The target is an AsnC-type helix-turn-helix domain protein from Pseudomonas.

Target sequence: MKLDTIDLHILRVLQQEGSLHNLELAKRVALSASPCSRRVRELEVNGVIDRYVAVVNPDKIGKSITLFARVWLKSQGAEAIEQFSSLVHSLPEVLECHLMASECHFLLKVVVPDLDAFGLFQLTYLGNAHGVRSVKTEVPMKTLKSTTALPLQKGILSGQ

Starting binder sequence: MIELFAKLSDKEQIRFFVELADFLFDFENYDDDDDDGDDYDEGKEIYEEAKKLYEEFLEVYRKRNQ

Folding the sequences together gives this model.
């Protein structure tokens, strides 16, 4: 699917206000309701719009601890990577898991409610029984920026 | 050591505890891979002291965050 300037404008608006009704979205992008609705459906059907989710404010739902864990496996073989990946995929505490390019190590973003939960999480899931050799956990002292909005400019997204 | 930990800010307590937890984890995994018995008693003493500190620090954190 090729994106035009109007499609990019729709995406920019929806990345900030995903719950807008079609009439309001159409006003923002200078379209009537029917063409706007058609474009949004095409973006959804083609998977350009992946999904809609609520972004929850963690300060409003209680105290939580965000951590970044670097994980080294005992083996860099495909089976060990697959097994650890499958485990992590099932863990709601793990918000992100990245297979790093240089040493086949994982970088995890983990959220736990307190240090008791962190200790239990590390002991239960980041241990020898799951092929983990070493863990280095880092604590962000302050999150200075966090956004889901992609930079959307015609030159970046053109089918070059 | 426990008194110094109790005076740390919330973020410093979390950072220090997490570093201690990682140390215990790495120690347990290295000792499992090392068959050299000459370091056995010294390593065991360090591990047991660190494990005791882990439990003590966690208790201080719990009381502060009730």
């Amino acid at each position: 699917m090729k994106l035009d300037t109007i499609d990019l404008h729709i995406l920019r608006v929806l990345q900030q206000e995903g719950s807008l009704h079609n009439l309001e979205l159409a006003k923002r992008v200078a379209l009537s309701a029917s063409p706007c609705s058609r474009r949004v459906r095409e973006l959804e059907v083609n998977g350009v719009i992946d999904r809609y989710v609520a972004v929850v404010n963690p300060d409003k739902i209680g105290k939580s601890i965000t951590l970044f864990a670097r994980v080294w496996l005992k083996s860099q073989g495909a089976e060990a990577i697959e097994q650890f990946s499958s485990l992590v995929h099932s863990l709601p505490e793990v918000l992100e898991c990245h297979l790093m390019a240089s040493e086949c190590h994982f970088l995890l973003k983990v959220v736990v409610p307190d240090l008791d939960a962190f200790g239990l999480f590390q002991l239960t899931y980041l241990g020898n029984a799951h092929g983990v050799r070493s863990v280095k956990t880092e604590v962000p002292m302050k999150t200075l920026k966090s956004t889901t909005a992609l930079p959307l400019q015609k030159g970046i997204l053109s089918g070059q | 050591m426990i008194e110094l930990f109790a005076k740390l800010s919330d973020k410093e307590q979390i950072r220090f505890f997490v570093e201690l937890a990682d140390f215990l984890f790495d120690f347990e995994n290295y000792d499992d891979d090392d068959d050299d018995g000459d370091d056995y008693d010294e390593g065991k003493e360090i591990y047991e002291e660190a494990k005791k500190l882990y439990e003590e620090f966690l208790e201080v954190y719990r009381k502060r965050n009730q």

All structures and binding effects here are computed predictions that experiments would have to confirm.

The first mutant has phenylalanine in place of Ala21 and glutamine in place of Tyr61. Ala21, on the binder's second helix, grazes the target's Phe118 and Gln122, while Tyr61, on the third, rests against the target's Leu115. If the binder takes on both mutations, its predicted engagement with the target is severely impaired, so the starting design remains the baseline. No reliable bound pose emerges. Crowding at position 21 or lost aromatic packing at 61 could be responsible.

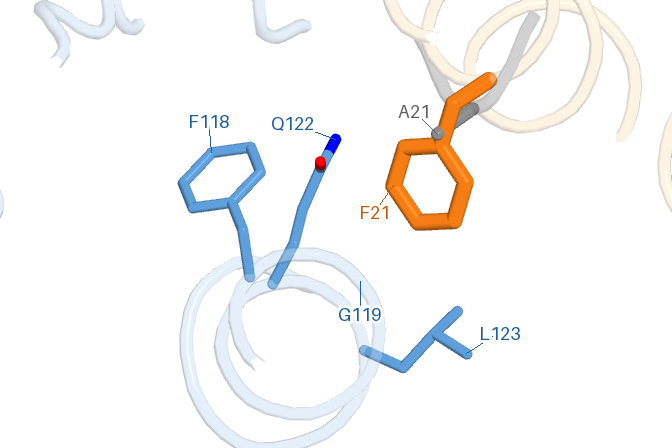
Phenylalanine in place of Ala21, with the old side chain gray, the new one orange, and target residues Phe118, Gly119, Gln122 and Leu123 blue. The close-ups each come from a single predicted structure, whose polar contacts are dashed; the discussion ignores those that don't recur across predictions.

Next comes tyrosine in place of Asp22. This second-helix aspartate hydrogen-bonds to the target's Gln122 and Thr137, including the Thr137 backbone, and lies against Lys136. The binder with tyrosine is expected to bind far less avidly than the baseline, and the mutation is dropped. The complex cannot be modelled with confidence. A large ring probably cannot reproduce the hydrogen bonds of a compact carboxylate.

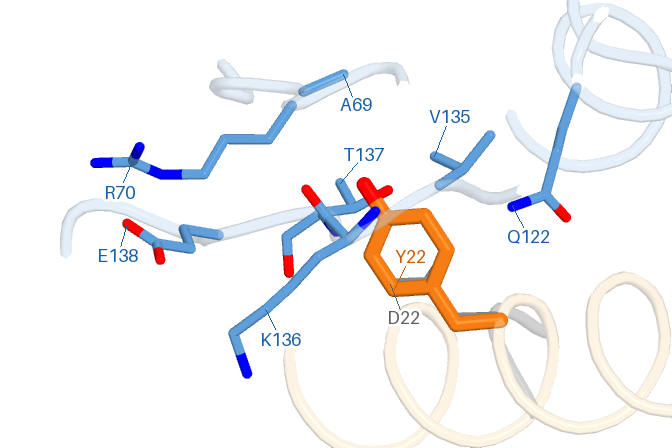
Tyrosine in place of Asp22, overlaid on the baseline pose near target residues Arg70, Gln122, Lys136 and Thr137.

Another mutant puts tryptophan in place of Asp22, the same link to the target's Gln122 and Thr137. The predicted effect is strongly unfavorable, and the baseline stands. Again there is no dependable pose. Tryptophan is bulkier still and has no good hydrogen-bond acceptor, which likely suits this polar site poorly.

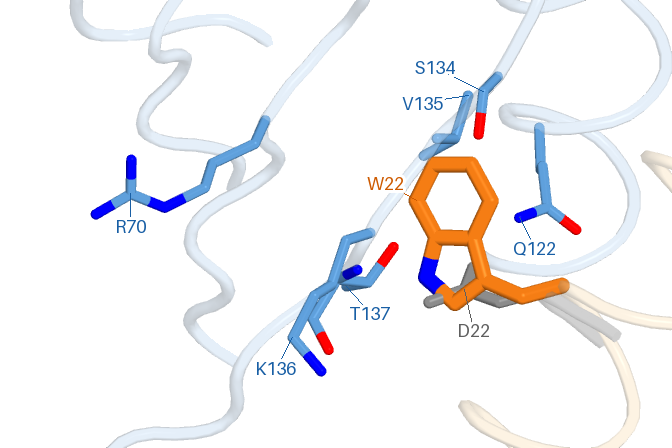
Tryptophan in place of Asp22, overlaid on the baseline pose near target residues Gln122, Val135, Lys136 and Thr137.

Leucine in place of Val18 alters a second-helix residue nestled against the target's Phe118, Thr137 and Val139. This variant behaves as a badly compromised binder in the prediction and is set aside. Its placement on the target is uncertain. Both residues are hydrophobic, so leucine's extra length and different branching may be more than a snug site allows.

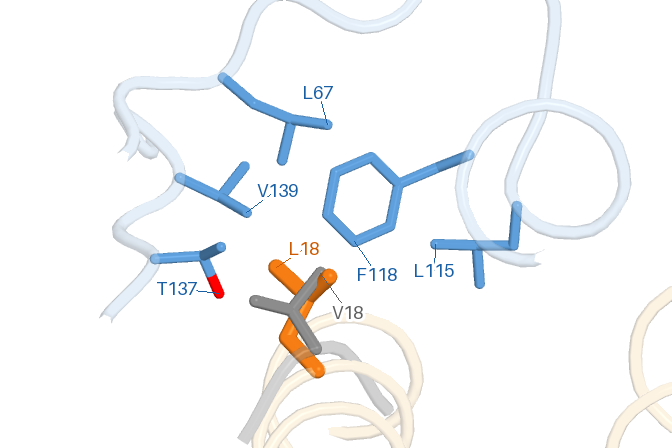
Leucine in place of Val18, beside target residues Leu67, Leu115, Phe118, Thr137 and Val139.

Glutamine in place of Asp22 offers an amide to the aspartate's target partners, Gln122 and Thr137. Per the model, it probably lowers affinity sharply, and aspartate stays. No trustworthy pose results. Polarity alone seems insufficient: the site appears to need aspartate's short reach, its charge, or both.

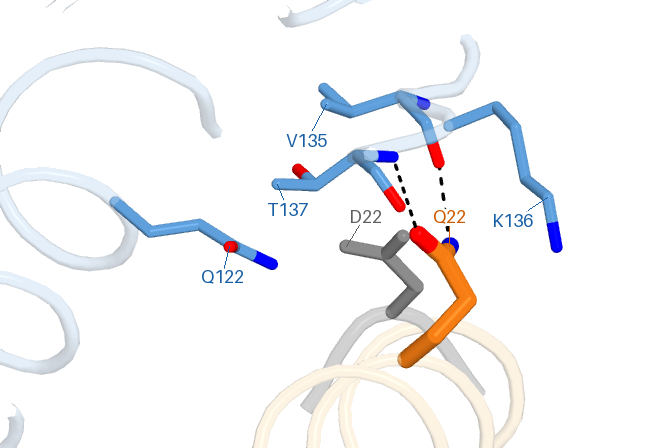
Glutamine in place of Asp22, beside target residues Gln122, Val135, Lys136 and Thr137.

The next mutation is glutamate in place of Phe16, a second-helix residue with no lasting contact with the target. If the binder takes it on, its predicted engagement is enhanced, and this mutant becomes the baseline. Glu16 makes no lasting contact either, so the interface does not explain the gain. One possibility is that a charged, helix-friendly residue suits this part of the binder better than a greasy ring.

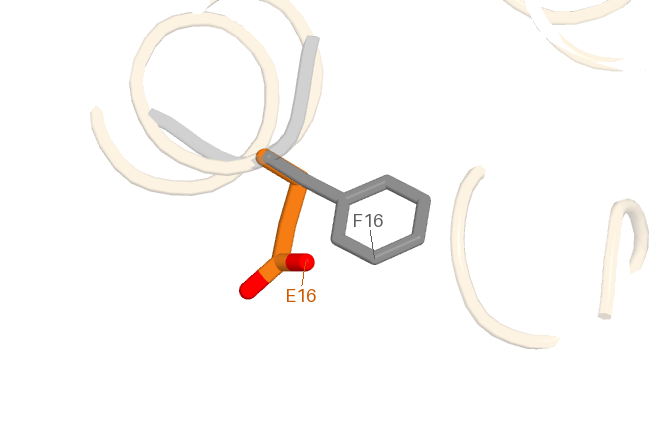
Glutamate in place of Phe16, with no target residue near enough to be drawn.

Arginine in place of Lys11 is paired with glycine in place of Phe25, both on the second helix. Lys11 hydrogen-bonds to the backbone of the target's Pro140 and leans on Met141. Phe25 covers the target's Gln122, Leu126, Gly127, Val132, Ser134 and Val135. The binder with this pair is predicted to bind less avidly than the baseline, and neither mutation is kept. Arg11 retains lysine's contacts and adds a bond to the Met141 backbone, but Gly25 has no steady partner. The binder's Asn29 reaches the target's Lys74, Gly127 and Asn128, while its Asp10 loses a salt bridge to the target's Lys63. Lost packing at 25 is a plausible cause, though arginine's share is unknown.

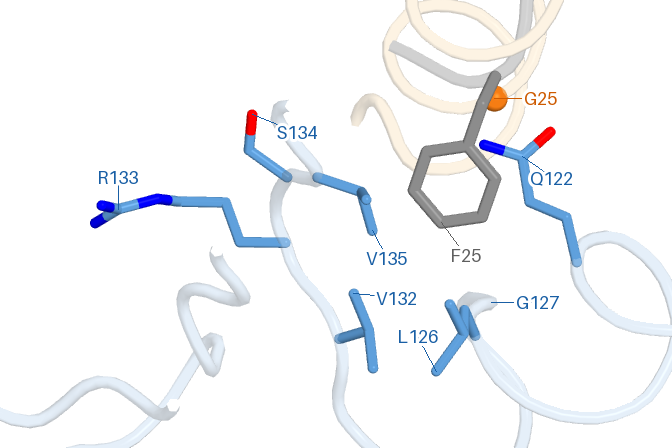
Glycine in place of Phe25, beside target residues Gln122, Leu126, Gly127, Val132 and Val135.

The following mutant has threonine in place of Asn29 and tryptophan in place of Tyr61. Asn29, late in the second helix, only brushes the target's Asn128 and Arg133, and Tyr61 sits on the target's Leu115. The pair has essentially no predicted effect, leaving the baseline unchanged. Thr29 hydrogen-bonds to the Arg133 backbone, and Trp61 still covers Leu115. Either aromatic ring seems able to do that job, although opposing effects of the two mutations could be cancelling.

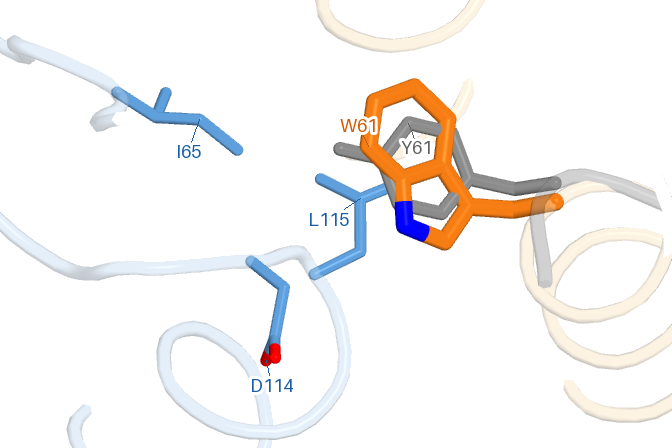
Tryptophan in place of Tyr61, beside target residues Ile65, Asp114 and Leu115.

Lysine in place of Arg15 changes a second-helix residue that only skims the target's Val139. In the model, this variant behaves as a binder equivalent to the baseline and is not adopted. Lys15 is just as peripheral, which probably explains why either positive side chain serves.

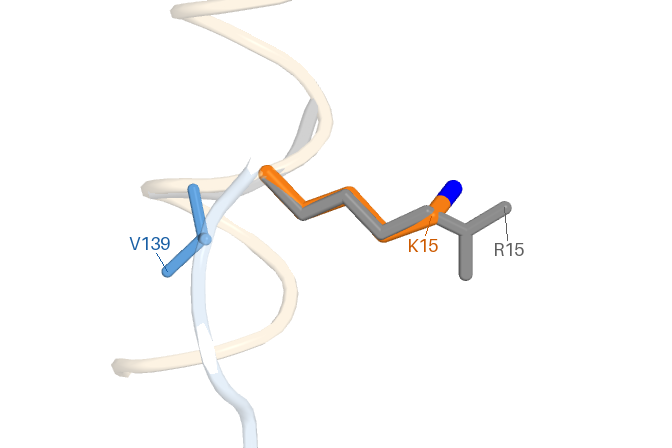
Lysine in place of Arg15, beside the target's Val139.

Phenylalanine in place of Asp22 comes with methionine in place of Leu58. In this baseline, Asp22 bonds to the target's Gln122 and Thr137 and touches Val135 and Lys136. Leu58, on the third helix, lies against the target's Leu115 and Asp116. Per the model, the pair probably lowers affinity greatly, and it is discarded. No convincing pose is found. Losing Asp22 could suffice, given the earlier mutants there, so methionine cannot be judged.

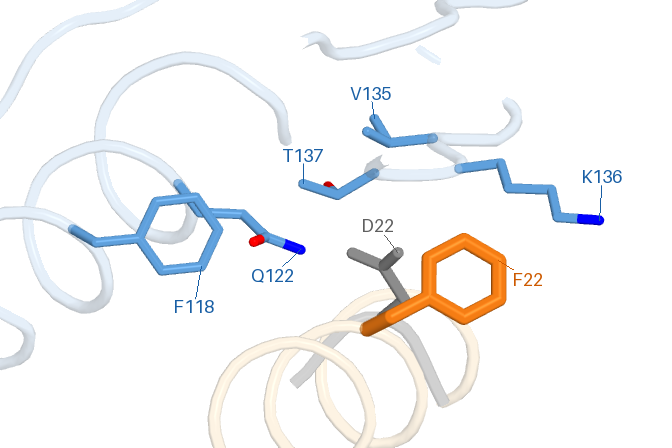
Phenylalanine in place of Asp22, beside target residues Phe118, Gln122, Lys136 and Thr137.

Lysine in place of Arg62 changes the third-helix residue that forms a salt bridge with the target's Asp116. If the binder takes on lysine here, its predicted engagement is impaired, so arginine stays. Lys62 keeps the salt bridge and also presses against Asp116, so the contacts do not account for the decline. Arginine's flat guanidinium group may pair with the carboxylate in a better geometry.

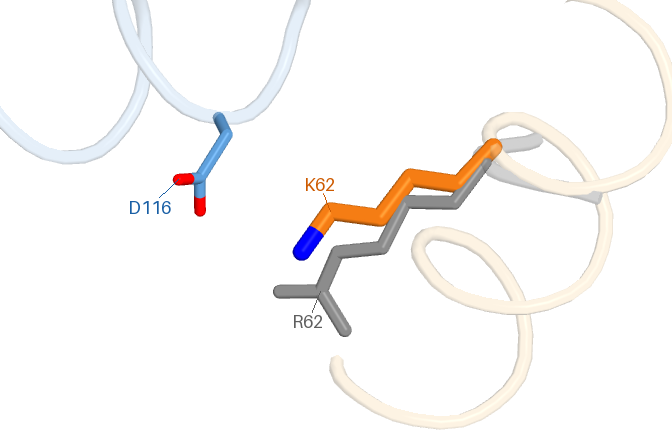
Lysine in place of Arg62, beside the target's Asp116.

The next mutant combines methionine in place of Lys11 with tyrosine in place of Glu12. Lys11 bonds to the target's Pro140 backbone and rests on Met141, which Glu12 scarcely reaches. The binder with both is expected to bind much less avidly than the baseline, and the pair is dropped. Its pose is unresolved. Methionine cannot donate lysine's hydrogen bond, but the new tyrosine could also contribute.

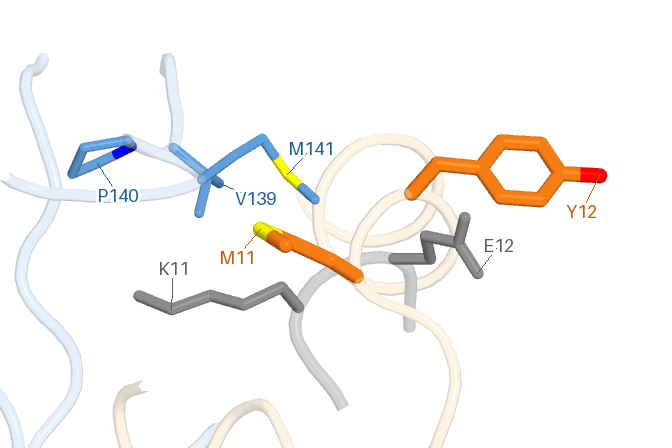
Methionine in place of Lys11 and tyrosine in place of Glu12, overlaid on the baseline pose near target residues Val139, Pro140 and Met141.

Tyrosine in place of Asp10, early in the second helix, replaces the salt-bridge partner of the target's Lys63. The predicted effect is about neutral, and the baseline is retained. Tyr10 makes only glancing contact with the target's Lys63 and Ile65, while the binder's Tyr61 picks up the target's Asp114. The salt bridge may be worth little, or the added packing may offset its loss.

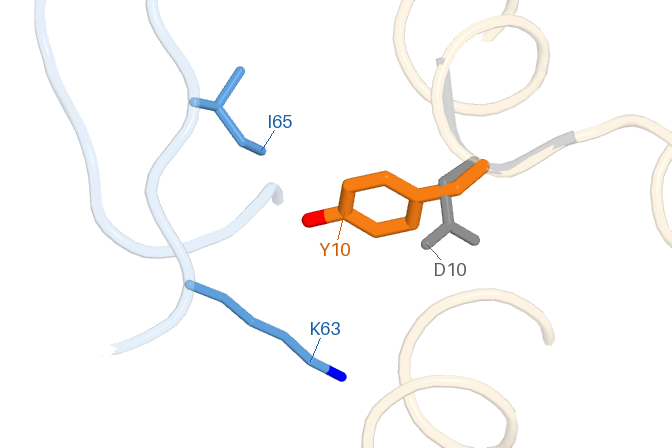
Tyrosine in place of Asp10, beside target residues Lys63 and Ile65.

Isoleucine in place of Phe25 changes the residue spread across the target's Gln122, Leu126, Gly127, Val132, Ser134 and Val135. This variant behaves as an improved binder in the prediction and becomes the baseline. Ile25 settles against the target's Gln122, Leu123 and Val135. The binder's Asn29 now touches the target's Gly127, hydrogen-bonds to the Leu126 backbone, and uses its own backbone to bond to Lys74. A smaller side chain may let the helix approach the target's loop. Glycine also brought Asn29 in, but isoleucine does so while keeping hydrophobic packing.

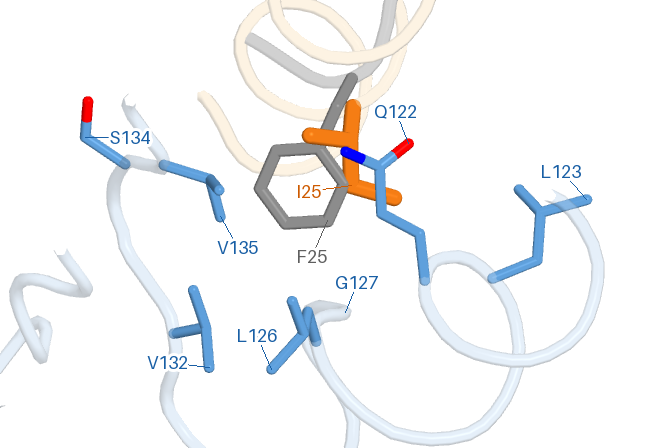
Isoleucine in place of Phe25, beside target residues Gln122, Leu123, Leu126, Gly127 and Val135.

Leucine in place of Asn29 is combined with histidine in place of Leu58. Asn29 now bonds to the target's Lys74 and the backbones of Leu126, Asn128 and Val132, while Leu58 lies on the target's Leu115 and Asp116. Per the model, the pair probably lowers affinity steeply, and neither mutation is carried forward. Leu29 still touches the target's Gly127, Asn128, Val132 and Arg133 but makes no hydrogen bonds. His58 bonds to Asp116 and leaves Leu115, and the binder's Asp22 and Ile25 both lose the target's Val135. Lost polar contacts at 29 and lost hydrophobic contact at 58 are both plausible causes.

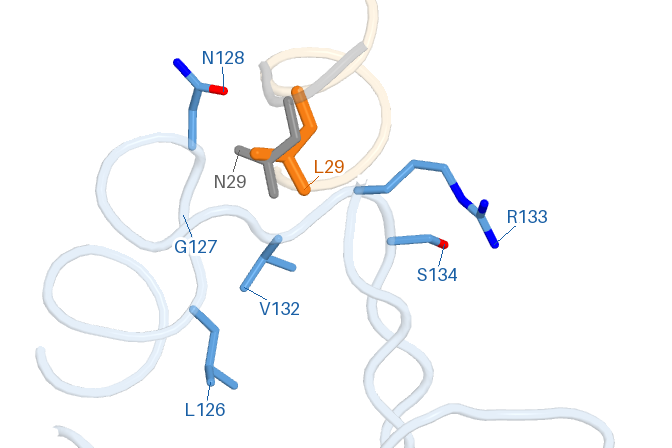
Leucine in place of Asn29, beside target residues Leu126, Gly127, Asn128, Val132 and Arg133.

Next are leucine in place of Ile14 and asparagine in place of Glu28, both on the second helix. Ile14 fits against the target's Ile65, Leu115 and Val139, whereas Glu28 just grazes Leu123. If the binder takes on both, its predicted engagement is impaired, and the baseline holds. Leu14 keeps those partners and adds the target's Leu67, Asn28 has no steady contact, and the binder's Tyr61 gains the target's Asp114. These contacts do not explain the loss. Leucine's shape or asparagine's weaker helix preference might matter.

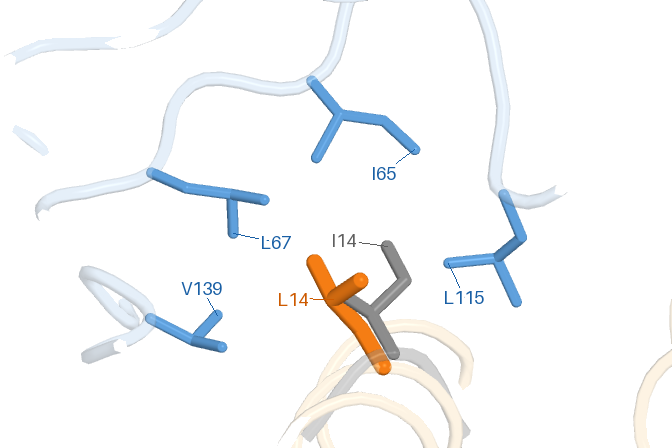
Leucine in place of Ile14, beside target residues Ile65, Leu67, Leu115 and Val139.

Valine in place of Ile2 accompanies asparagine in place of Asp26. Ile2, on the first helix, has no regular target contact. Asp26, on the second, hydrogen-bonds to the target's Ser134 and the Val135 backbone. The binder with this pair is expected to bind more avidly than the baseline, and both mutations are carried forward. Val2 stays clear of the target. Asn26 keeps the Val135 bond and rests on Ser134 without bonding to it. The binder's Tyr61 gains the target's Asp114, and Asn29 loses its packing on the target's Val132. A neutral amide may be easier to bury against a strand, but neither mutation can be credited alone.

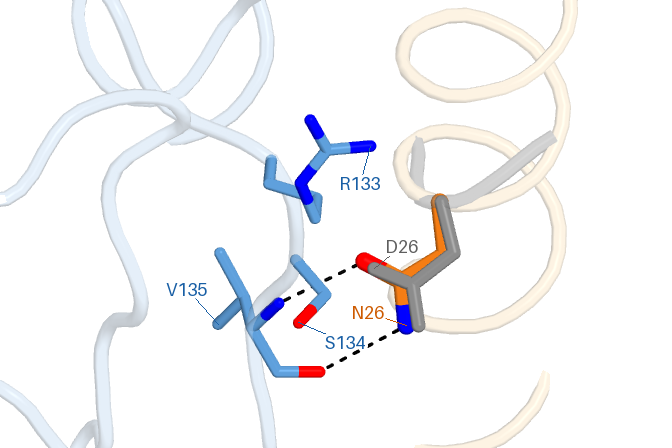
Asparagine in place of Asp26, beside target residues Arg133, Ser134 and Val135.

Tyrosine in place of Phe17 adds a hydroxyl to a second-helix ring lying on the target's Leu115 and Phe118. The predicted effect is unfavorable, and phenylalanine stays. Tyr17 keeps both partners, but the binder's Asp32 and Tyr61 lose the target's Asn128 and Asp114, respectively. The hydroxyl may sit poorly in this hydrophobic patch and nudge the binder out of position.

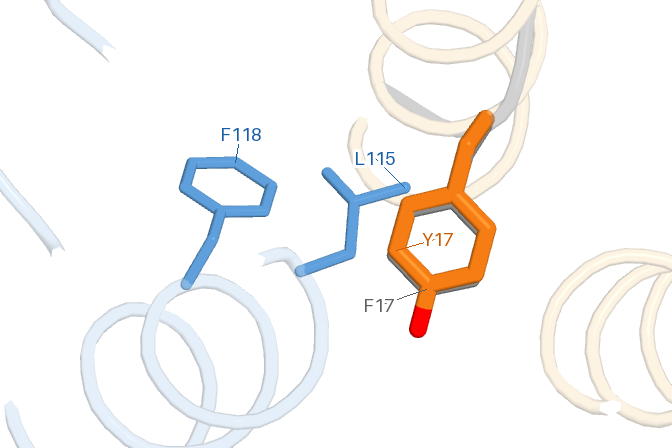
Tyrosine in place of Phe17, beside target residues Leu115 and Phe118.

Serine in place of Ala21 adds a hydroxyl where alanine lightly touches the target's Phe118 and Gln122. In the model, this variant behaves as a binder equivalent to the baseline and is not adopted. Ser21 hydrogen-bonds to Gln122, while the binder's Asp32 loses the target's Asn128 and Asp33 loses a salt bridge to the target's Arg133. A small side chain seems to fit, with gains and losses perhaps balancing.

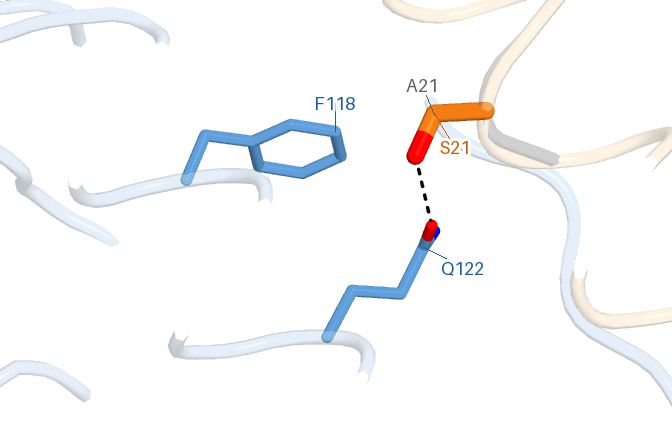
Serine in place of Ala21, beside target residues Phe118 and Gln122.

The best design overall carries valine in place of Ile2, glutamate in place of Phe16, isoleucine in place of Phe25 and asparagine in place of Asp26. It is predicted to bind far better than the starting design, with a confidently modelled interface.

Final binder sequence: MVELFAKLSDKEQIREFVELADFLINFENYDDDDDDGDDYDEGKEIYEEAKKLYEEFLEVYRKRNQ

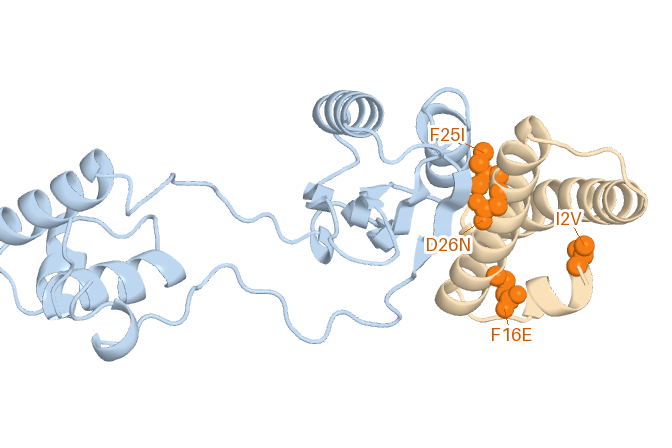
The final complex, with the target pale blue, the binder pale orange and the side chains that differ from the start as orange spheres.

Against this target, the predictions favor a second helix that combines close hydrophobic fit with short polar side chains. The binder's Ile14, Phe17 and Val18 cover the target's Ile65, Leu115, Phe118 and Val139, where even leucine at 18 or tyrosine at 17 is disfavored. Position 22 needs aspartate, bonded to the target's Gln122 and Thr137, and aromatics and glutamine are best avoided there. Small residues suit position 21. At 25 a medium-sized hydrophobe is favored, with isoleucine finally resting on the target's Gln122, Leu123, Leu126 and Gly127.

Around this core, the models favor keeping Lys11, Asn26 and Asn29 as hydrogen-bond partners for the target's backbone, though these positions were changed only in paired mutants. The binder's Asp33 adds salt bridges to the target's Lys74 and Arg133. On the third helix, the favored arrangement is Leu58 and an aromatic residue at 61 over the target's Leu115, with arginine rather than lysine at 62 facing Asp116. Positions 10 and 15 appear tolerant, and glutamate is preferred to phenylalanine at 16, away from the interface.